Mutating an antibody Fv against a Sphingobacteriaceae transcriptional regulator

Our target is a transcriptional regulator from Sphingobacteriaceae, possibly just one domain of it: MQPAVKKSPLLFVTWQHLHILTQQCETTCRLELSRYCSKYGVERLHIYQLCEEYHLTREQLYFHLNM

We start from this Fv, its heavy (H:) and light (L:) chains each numbered sequentially: VH: EVQLQQSGADLVKPGASVKLSCTASGFTITDVLMHWVKQRPEQGLEWIGRINPAKGRIKYDPKFQGKATITTDTSSNTAYLQLSSLTSEDTAVYYCASSDEYDESNMDYWGQGTSVTVSS VL: DIQMTQSPASLSASVGETVTITCRASGNIAILLAWYQQKQGKSPQLLVYSADNLADGVPSRFSGSGSGTQYSLKINSLQPEDFGSYYCQHGFSPPWTFGGGTKLEIK

Predicted structure:
């Protein structure tokens, strides 16, 4: 089964993204990611929601993530 | 073919409850998020909430908490919306819609809608 | 909660014209904005997601743009099948809210 619209995996936040940004361990990053998902009421945190949490533009976030 | 088939129109009395159904074909509802949306003439579209059928997690718009109850039956591939204590404000067309769990900011497939009319 | 203000409420245009519909959000929605088309008597259909991405099967005469709080849907070279209502919707954080709609009438 497929939804009508597919989204790029690069549009959602992984724990590795948080590791790069915060230098915290995997367990802490996964807990923080879960906390953000609960805050936004979503199953997956969007990269643009993360930009808002860190007060970064998309370009600034991509620079920090070396993307 | 991907399709969301909704139950037929209902005419109900104030104070009663109604349970609307939305059955998926061409996909399994545990692979998506299922949303419910209310449309009244002149008032437009209002998001009621959504459920993740695989995980059982539900999110409601606060103004529908206590009014709406979203459930699923995965064995029948069906999502439900129950509306309680009906008033004239509940007269509307109700849509179900699906979204990708990777981006629930938009709704991809929509059912045909179910008209609910609340009158004495 | 974020409120969406959509304009115009109604619009009449001829086949072949170009029209633009706008939405303003009461707060930053970080391009998490969708556009839907609803033809008379039918359910809404997704046209645009994340402000400027066309849904599958949507003709290229449709385009979305915007950032921050200001967003637009543009329809180039209007066709008879474009008649209907259009709604924007933000998807930044629940509850998702919709604009009031724009009824597009073809002359």
């Amino acid at each position: 089964m497929q939804p009508a619209v597919k989204k790029s995996p690069l549009l959602f936040v992984t724990w590795q993204h948080l590791h790069i940004l915060t230098q915290q361990c995997e367990t802490t990053c996964r807990l923080e990611l879960s906390r953000y998902c609960s805050k936004y009421g979503v199953e997956r945190l969007h990269i643009y929601q993360l930009c808002e949490e860190y007060h970064l533009t998309r370009e600034q976030l991509y620079f920090h993530l070396n993307m | 073919e991907v399709q969301l088939q909704q139950s037929g129109a209902d005419l109900v009395k104030p104070g009663a409850s109604v349970k609307l159904s939305c059955t998926a074909s061409g996909f399994t509802i545990t692979d998506v998020l299922m949303h419910w949306v209310k449309q009244r003439p002149e008032q437009g579209l209002e998001w009621i909430g959504r459920i993740n059928p695989a995980k059982g997690r539900i999110k409601y718009d606060p103004k529908f908490q206590g009014k709406a109850t979203i459930t699923t039956d995965t064995s029948s591939n069906t999502a439900y919306l129950q509306l309680s204590s009906l008033t004239s404000e509940d007269t509307a067309v109700y849509y179900c819609a699906s979204s990708d769990e990777y981006d629930e900011s938009n709704m991809d497939y929509w059912g045909q809608g179910t008209s609910v009319t609340v009158s004495s | 909660d974020i409120q969406m203000t959509q304009s115009p409420a109604s619009l009449s245009a001829s086949v072949g014209e170009t029209v633009t519909i706008t939405c303003r959000a009461s707060g930053n929605i970080a391009i998490l904005l969708a556009w839907y088309q609803q033809k008379q008597g039918k359910s809404p259909q997704l046209l645009v997601y994340s402000a400027d991405n066309l849904a599958d099967g949507v003709p290229s005469r449709f385009s979305g743009s915007g950032s921050g709080t200001q967003y637009s849907l543009k329809i180039n070279s209007l066709q008879p099948e474009d008649f209907g209502s259009y709604y924007c919707q933000h998807g930044f954080s629940p509850p998702w809210t919709f604009g009031g709609g724009t009824k597009l009438e073809i002359k």

Every structure and effect here is a computed prediction, and none comes from an experiment.

Candidate 1. We begin with two mutations, H:R50K and L:P94I. H:Arg50, in CDR-H2, hydrogen-bonds to the backbone of the target's Gly41 and forms a salt bridge with its Glu43, while L:Pro94, in CDR-L3, rests against the target's Tyr40 and Gly41. The modelled interaction gets much stronger, so this becomes our template, the best design so far, on which we build. H:Lys50 keeps the hydrogen bond but gives up the salt bridge. L:Ile94 still touches Gly41 and adds a backbone-to-backbone hydrogen bond with Tyr40. Nearby, H:Arg57 settles against Glu43, and the backbone of H:Glu101 bonds to the target's Arg44. Proline has no amide hydrogen to donate, so replacing it plausibly helps, but we cannot divide the credit between the mutations.

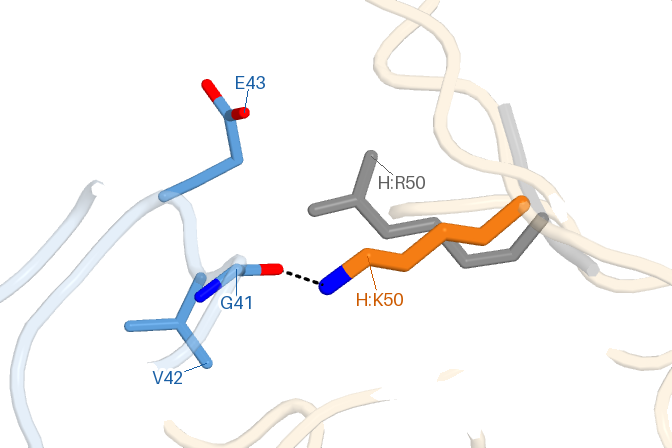
H:R50K beside the target's Gly41, Val42 and Glu43, with the old side chain gray, the new one orange and the target's residues blue. Throughout, dashed lines are the polar contacts of just the one model drawn; only those that persist from model to model count as bonds in the text.

Candidate 2. Now take H:Y102E in CDR-H3, where the tyrosine lies against two target loop residues, Phe12 and Arg44. The modelled interaction stays about the same, and we keep the template. The glutamate still touches Phe12 and makes a salt bridge with Arg44. However, the backbone bond from H:Glu101 to Arg44 goes, as do the contacts of L:Leu32 with the target's Tyr48 and Gln49. The gain and the losses seem to cancel.

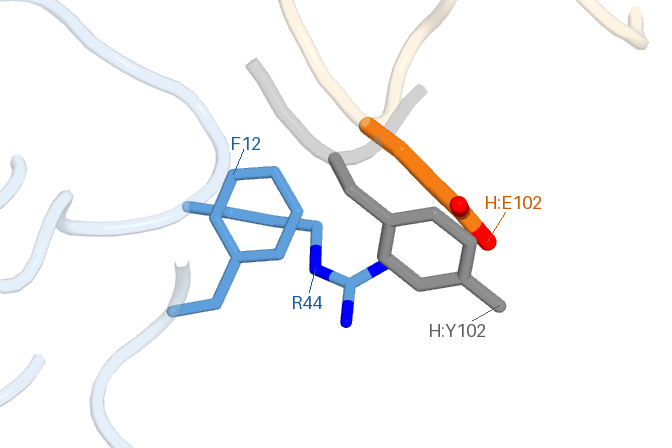
H:Y102E with the target's Phe12 and Arg44.

Candidate 3. Here we pair L:Y49E with L:D56E. L:Tyr49, a framework residue, touches the target's Lys6, and L:Asp56, in CDR-L2, touches its Pro3. There is no appreciable change in the modelled interaction, and neither mutation is kept. L:Glu49 forms a salt bridge with Lys6, while L:Glu56 finds no lasting partner. Perhaps a charge pair so near the target's N-terminus is worth little, or perhaps the lost packing offsets it.

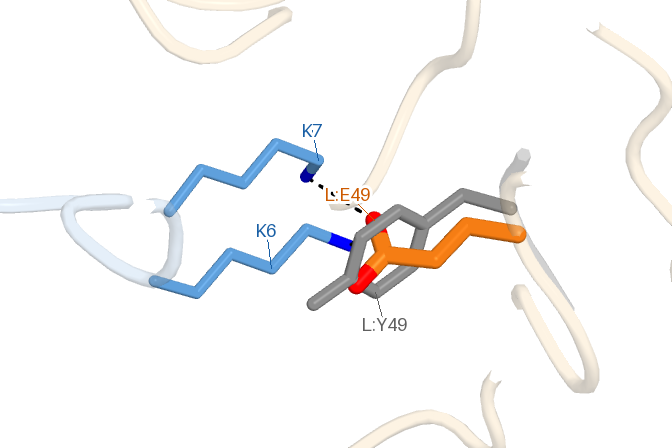
L:Y49E with the target's Lys6 and Lys7.

Candidate 4. Back in CDR-H3, we try H:E104N. This glutamate sits against the target's Val42 and hydrogen-bonds to the backbone of Glu43 and Arg44, in the same loop. The modelled interaction gets much weaker, and we discard the mutation. The asparagine only grazes the target's Phe12, the binder shifts, and several other contacts go, including the H:Glu101 backbone bond. A carboxylate is a good acceptor for backbone amides, and a shorter, neutral side chain probably cannot hold this loop in the same way.

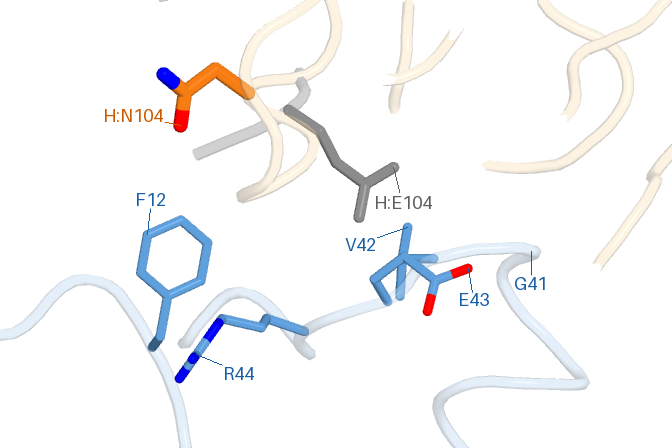
H:E104N with the target's Phe12 and its loop from Gly41 to Arg44.

Candidate 5. Over in CDR-L1, L:N28F replaces an asparagine that hydrogen-bonds to Glu52, on a target helix. This time the modelled interaction gets weaker, so the asparagine stays. The phenylalanine makes no persistent contact with the target. Its ring cannot donate that hydrogen bond, and it apparently finds no packing to compensate.

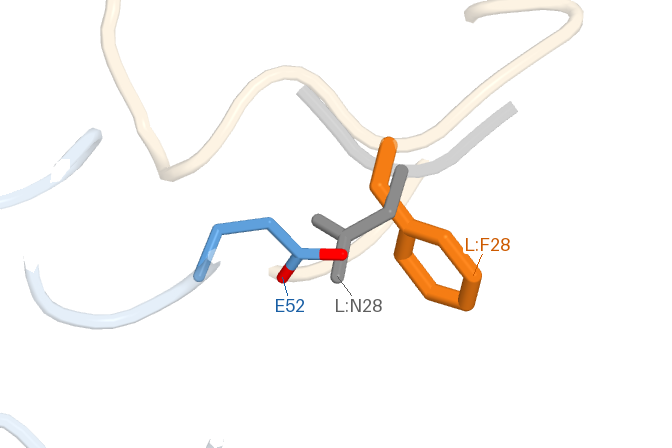
L:N28F with the target's Glu52.

Candidate 6. Next come H:Y102G and L:I94L together. The tyrosine, you recall, covers the target's Phe12 and Arg44, and the isoleucine touches Gly41 and bonds through its backbone to Tyr40. We get a weaker modelled interaction and keep neither. L:Leu94 reproduces the isoleucine's contacts, whereas H:Gly102 hardly reaches either partner. The neighbouring losses of candidate 2 recur, now with no salt bridge in return. That makes the missing side chain the likelier cause, although the leucine may contribute.

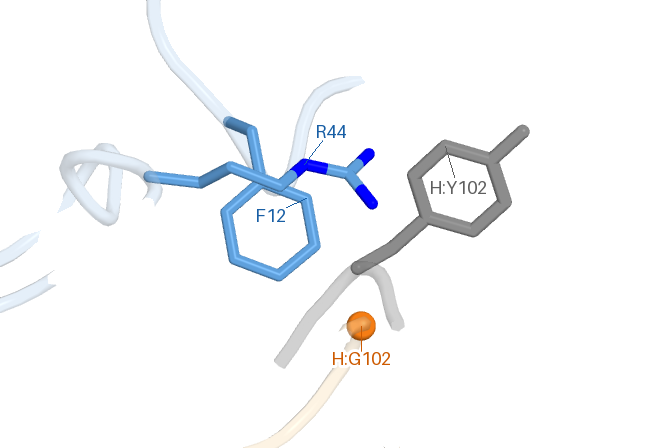
H:Y102G with the target's Phe12 and Arg44.

Candidate 7. Consider L:W96M in CDR-L3, where the tryptophan leans on the target's Val42. With this mutation the modelled interaction gets weaker, and the template stands. Methionine has no steady hold on the target, and the only gain is a contact between L:Asp56 and the target's Val5. Presumably the broad, rigid indole fills space beside Val42 that a slender chain leaves empty.

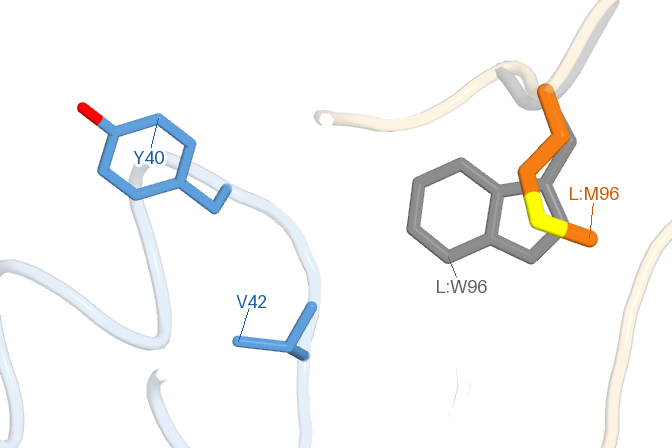
L:W96M with the target's Tyr40 and Val42.

Candidate 8. We turn to L:L32M in CDR-L1. The leucine touches the target's His46 and, on the adjoining helix, Tyr48 and Gln49. The modelled interaction gets stronger, and L:Met32 joins the template. It keeps His46 and Gln49 but lets go of Tyr48, while H:Glu104 picks up packing against the target's Glu43. These contacts do not clearly explain the gain; an unbranched, flexible side chain may simply let the surfaces settle together more easily.

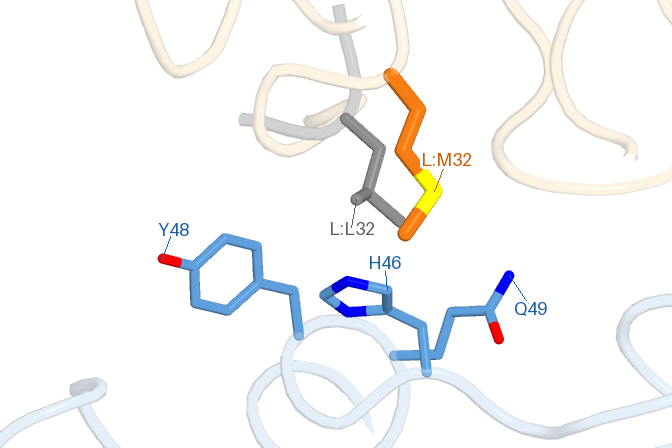
L:L32M with the target's His46, Tyr48 and Gln49.

Candidate 9. Now we combine H:K50F with L:D56E. The lysine hydrogen-bonds to the backbone of the target's Gly41, and the aspartate has no regular partner in the present template. The result is a much weaker modelled interaction, and both are dropped. H:Phe50 lies against the target's Glu43 without that hydrogen bond, and L:Glu56 just brushes its Ala4. The binder moves, and CDR-H3 gains contacts with the target's Leu11, Phe12 and Arg44 backbone, but loses its salt bridge to Arg44 and its packing on Arg44 and Val42. Since L:D56E was part of the neutral candidate 3, suspicion falls on the phenylalanine, which cannot donate a bond as arginine and lysine do.

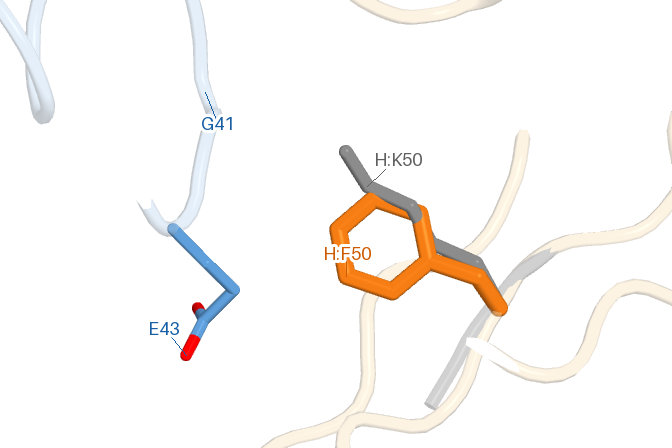
H:K50F with the target's Gly41 and Glu43, the old binder superimposed on the new pose.

Candidate 10. Two CDR-H3 mutations come together here, H:E101Y and H:D103G. H:Glu101 holds the target's Arg44 by both a salt bridge and a backbone hydrogen bond, while H:Asp103 has no stable contact. The modelled interaction gets far weaker, so we stay with the template. The tyrosine scarcely touches the target's Glu43, and the glycine finds no partner. The binder repositions, bringing H:Lys59 to the target's Ser38 and taking H:Glu104 off Val42 and the Glu43 backbone. Losing the grip on Arg44 is a plausible cause, but the glycine could also loosen CDR-H3.

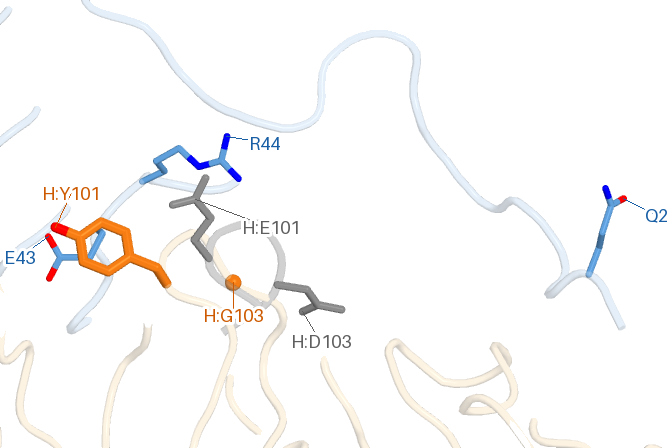
H:E101Y and H:D103G with the target's Gln2, Glu43 and Arg44.

Candidate 11. Let us look at L:F92K in CDR-L3. The phenylalanine nestles among three helical target residues, Tyr40, Gln49 and Glu52, and its backbone hydrogen-bonds to Gln49. The modelled interaction gets much weaker, and the mutation is set aside. Lysine keeps the backbone bond, still touches Tyr40 and Glu52, and even forms a salt bridge with Glu52. But it no longer packs against Gln49, the pose changes, and L:Asn28 loses its own bond to Glu52. It seems that a complementary charge cannot make up for the ring's fit.

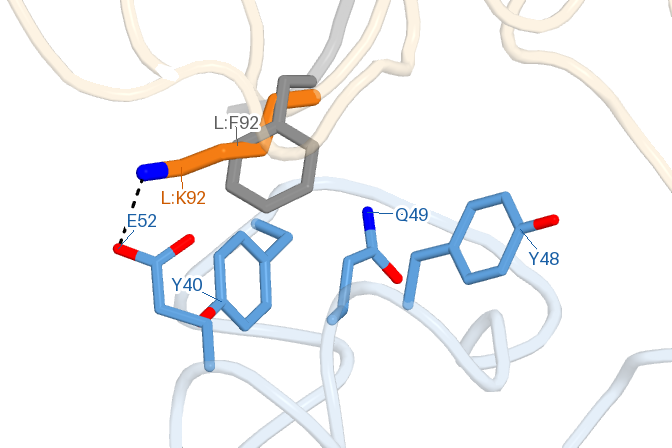
L:F92K with the target's Tyr40, Tyr48, Gln49 and Glu52.

Candidate 12. This one joins H:E104K and L:N28F. The glutamate touches the target's Val42 and Glu43 and bonds to the Glu43 backbone; the asparagine bonds to its Glu52. Here the modelled interaction gets far weaker, and neither is retained. H:Lys104 has no lasting contact, L:Phe28 only skims Glu52, and the displaced binder loses the backbone bonds made by H:Glu101 and L:Ile94. L:N28F was already costly alone, and lysine probably adds to the damage because it cannot accept a hydrogen bond from the target's backbone.

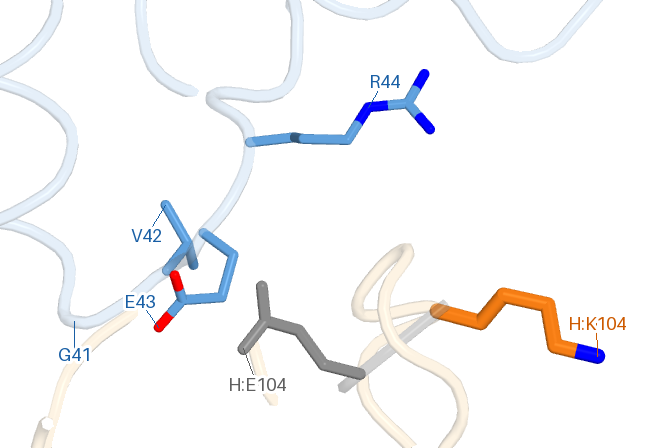
H:E104K with the target's loop from Gly41 to Arg44.

Candidate 13. We now make L:A30V and L:Y49R. The alanine, in CDR-L1, touches the target's Tyr48, and the framework tyrosine has no consistent contact in this template. A weaker modelled interaction follows, and the template is unchanged. L:Val30 reaches both Tyr48 and the target's Glu52, while L:Arg49 stays unpaired. The pose shifts, with L:Met32 meeting Tyr48 and H:Glu104 losing its packing on Glu43. The branched valine may nudge the binder out of place, but the contacts do not settle which mutation is responsible.

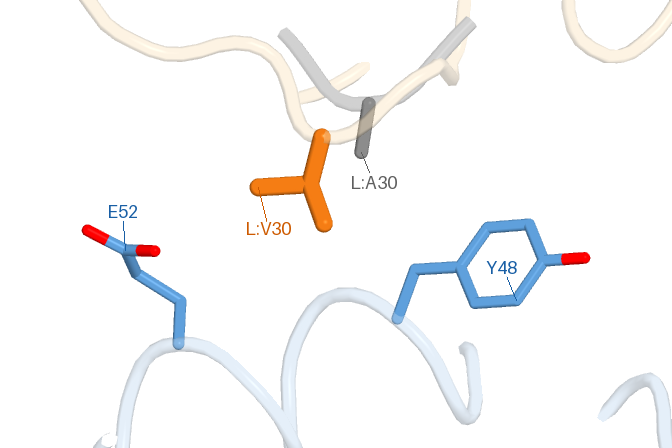
L:A30V with the target's Tyr48 and Glu52.

Candidate 14. With L:F92D we return to the phenylalanine lodged among the target's Tyr40, Gln49 and Glu52. The modelled interaction gets weaker, and the phenylalanine remains. Aspartate keeps the Tyr40 contact and the backbone bond, and adds another hydrogen bond to Gln49, but places its negative charge near Glu52. Again the pose moves and L:Asn28 loses its hydrogen bond. Repulsion may play a part, yet lysine fared even worse, so the shared problem is more likely the missing aromatic ring.

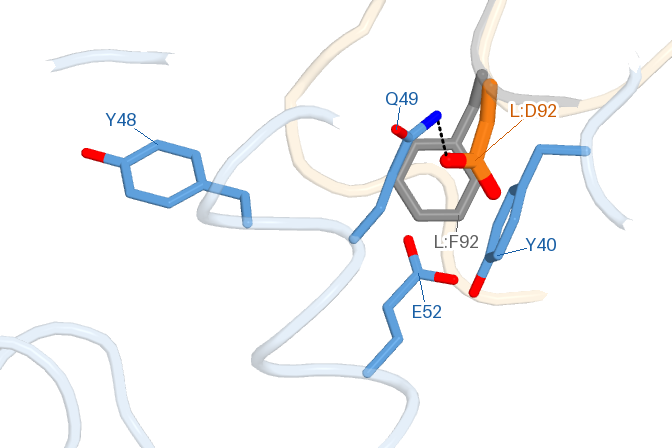
L:F92D with the target's Tyr40, Tyr48, Gln49 and Glu52.

Candidate 15. Now take L:I31W in CDR-L1, where the isoleucine touches only the target's Tyr48. The modelled interaction gets stronger, and we carry the mutation forward. Tryptophan spreads across the target's Tyr48, Cys51, Thr57 and Arg58. As the binder adjusts, L:Asp52 forms a salt bridge with Arg58, L:Met32 regains Tyr48, and H:Glu104 bonds to the Arg44 backbone again. The H:Glu101 salt bridge and the packing of H:Glu104 on Glu43 are lost. The indole probably pays for this by covering a surface that isoleucine could not reach.

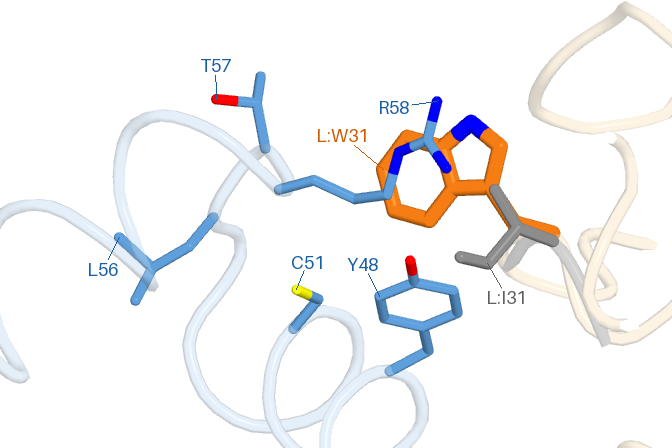
L:I31W with the target's Tyr48, Cys51, Leu56, Thr57 and Arg58, the old binder superimposed on the new pose.

That makes candidate 15 our best design overall, carrying H:R50K, L:I31W, L:L32M and L:P94I. Its modelled interaction is much stronger than the starting design's, and its interface is predicted with confidence.

Here is its sequence: VH: EVQLQQSGADLVKPGASVKLSCTASGFTITDVLMHWVKQRPEQGLEWIGKINPAKGRIKYDPKFQGKATITTDTSSNTAYLQLSSLTSEDTAVYYCASSDEYDESNMDYWGQGTSVTVSS VL: DIQMTQSPASLSASVGETVTITCRASGNIAWMLAWYQQKQGKSPQLLVYSADNLADGVPSRFSGSGSGTQYSLKINSLQPEDFGSYYCQHGFSIPWTFGGGTKLEIK

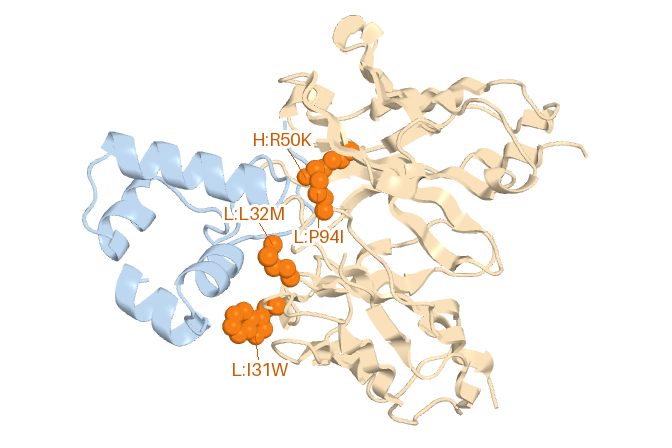
The whole final complex, with the target pale blue, the binder pale orange and the side chains that differ from the start as orange spheres.

So what does this target want? Along its loop from Gly41 to Arg44, the predictions favor hydrogen bonds to the backbone: a donor such as lysine at H:50 and a glutamate at H:104. They also favor keeping the supporting cast, with H:Asn52 and H:Arg57 at Glu43, H:Glu101 at Arg44, L:Trp96 against Val42, and tyrosine or glutamate at H:102 to reach Phe12 and Arg44. Isoleucine at L:94, its backbone bonded to Tyr40, belongs here too, though it was only introduced alongside H:Lys50.

Around the target's helical residues, the predictions favor shape and coverage: phenylalanine at L:92 among Tyr40, Gln49 and Glu52, tryptophan at L:31 spanning Tyr48 to Arg58, and flexible methionine at L:32 beside His46, with a polar L:Asn28 for Glu52.

They argue against putting a ring where a side chain makes a hydrogen bond, shortening or reversing the charge of H:Glu104, and giving up the aromatic residues at L:92 and L:96. And be wary of chasing salt bridges: none of the candidates that placed a new one at a mutated position improves the modelled interaction.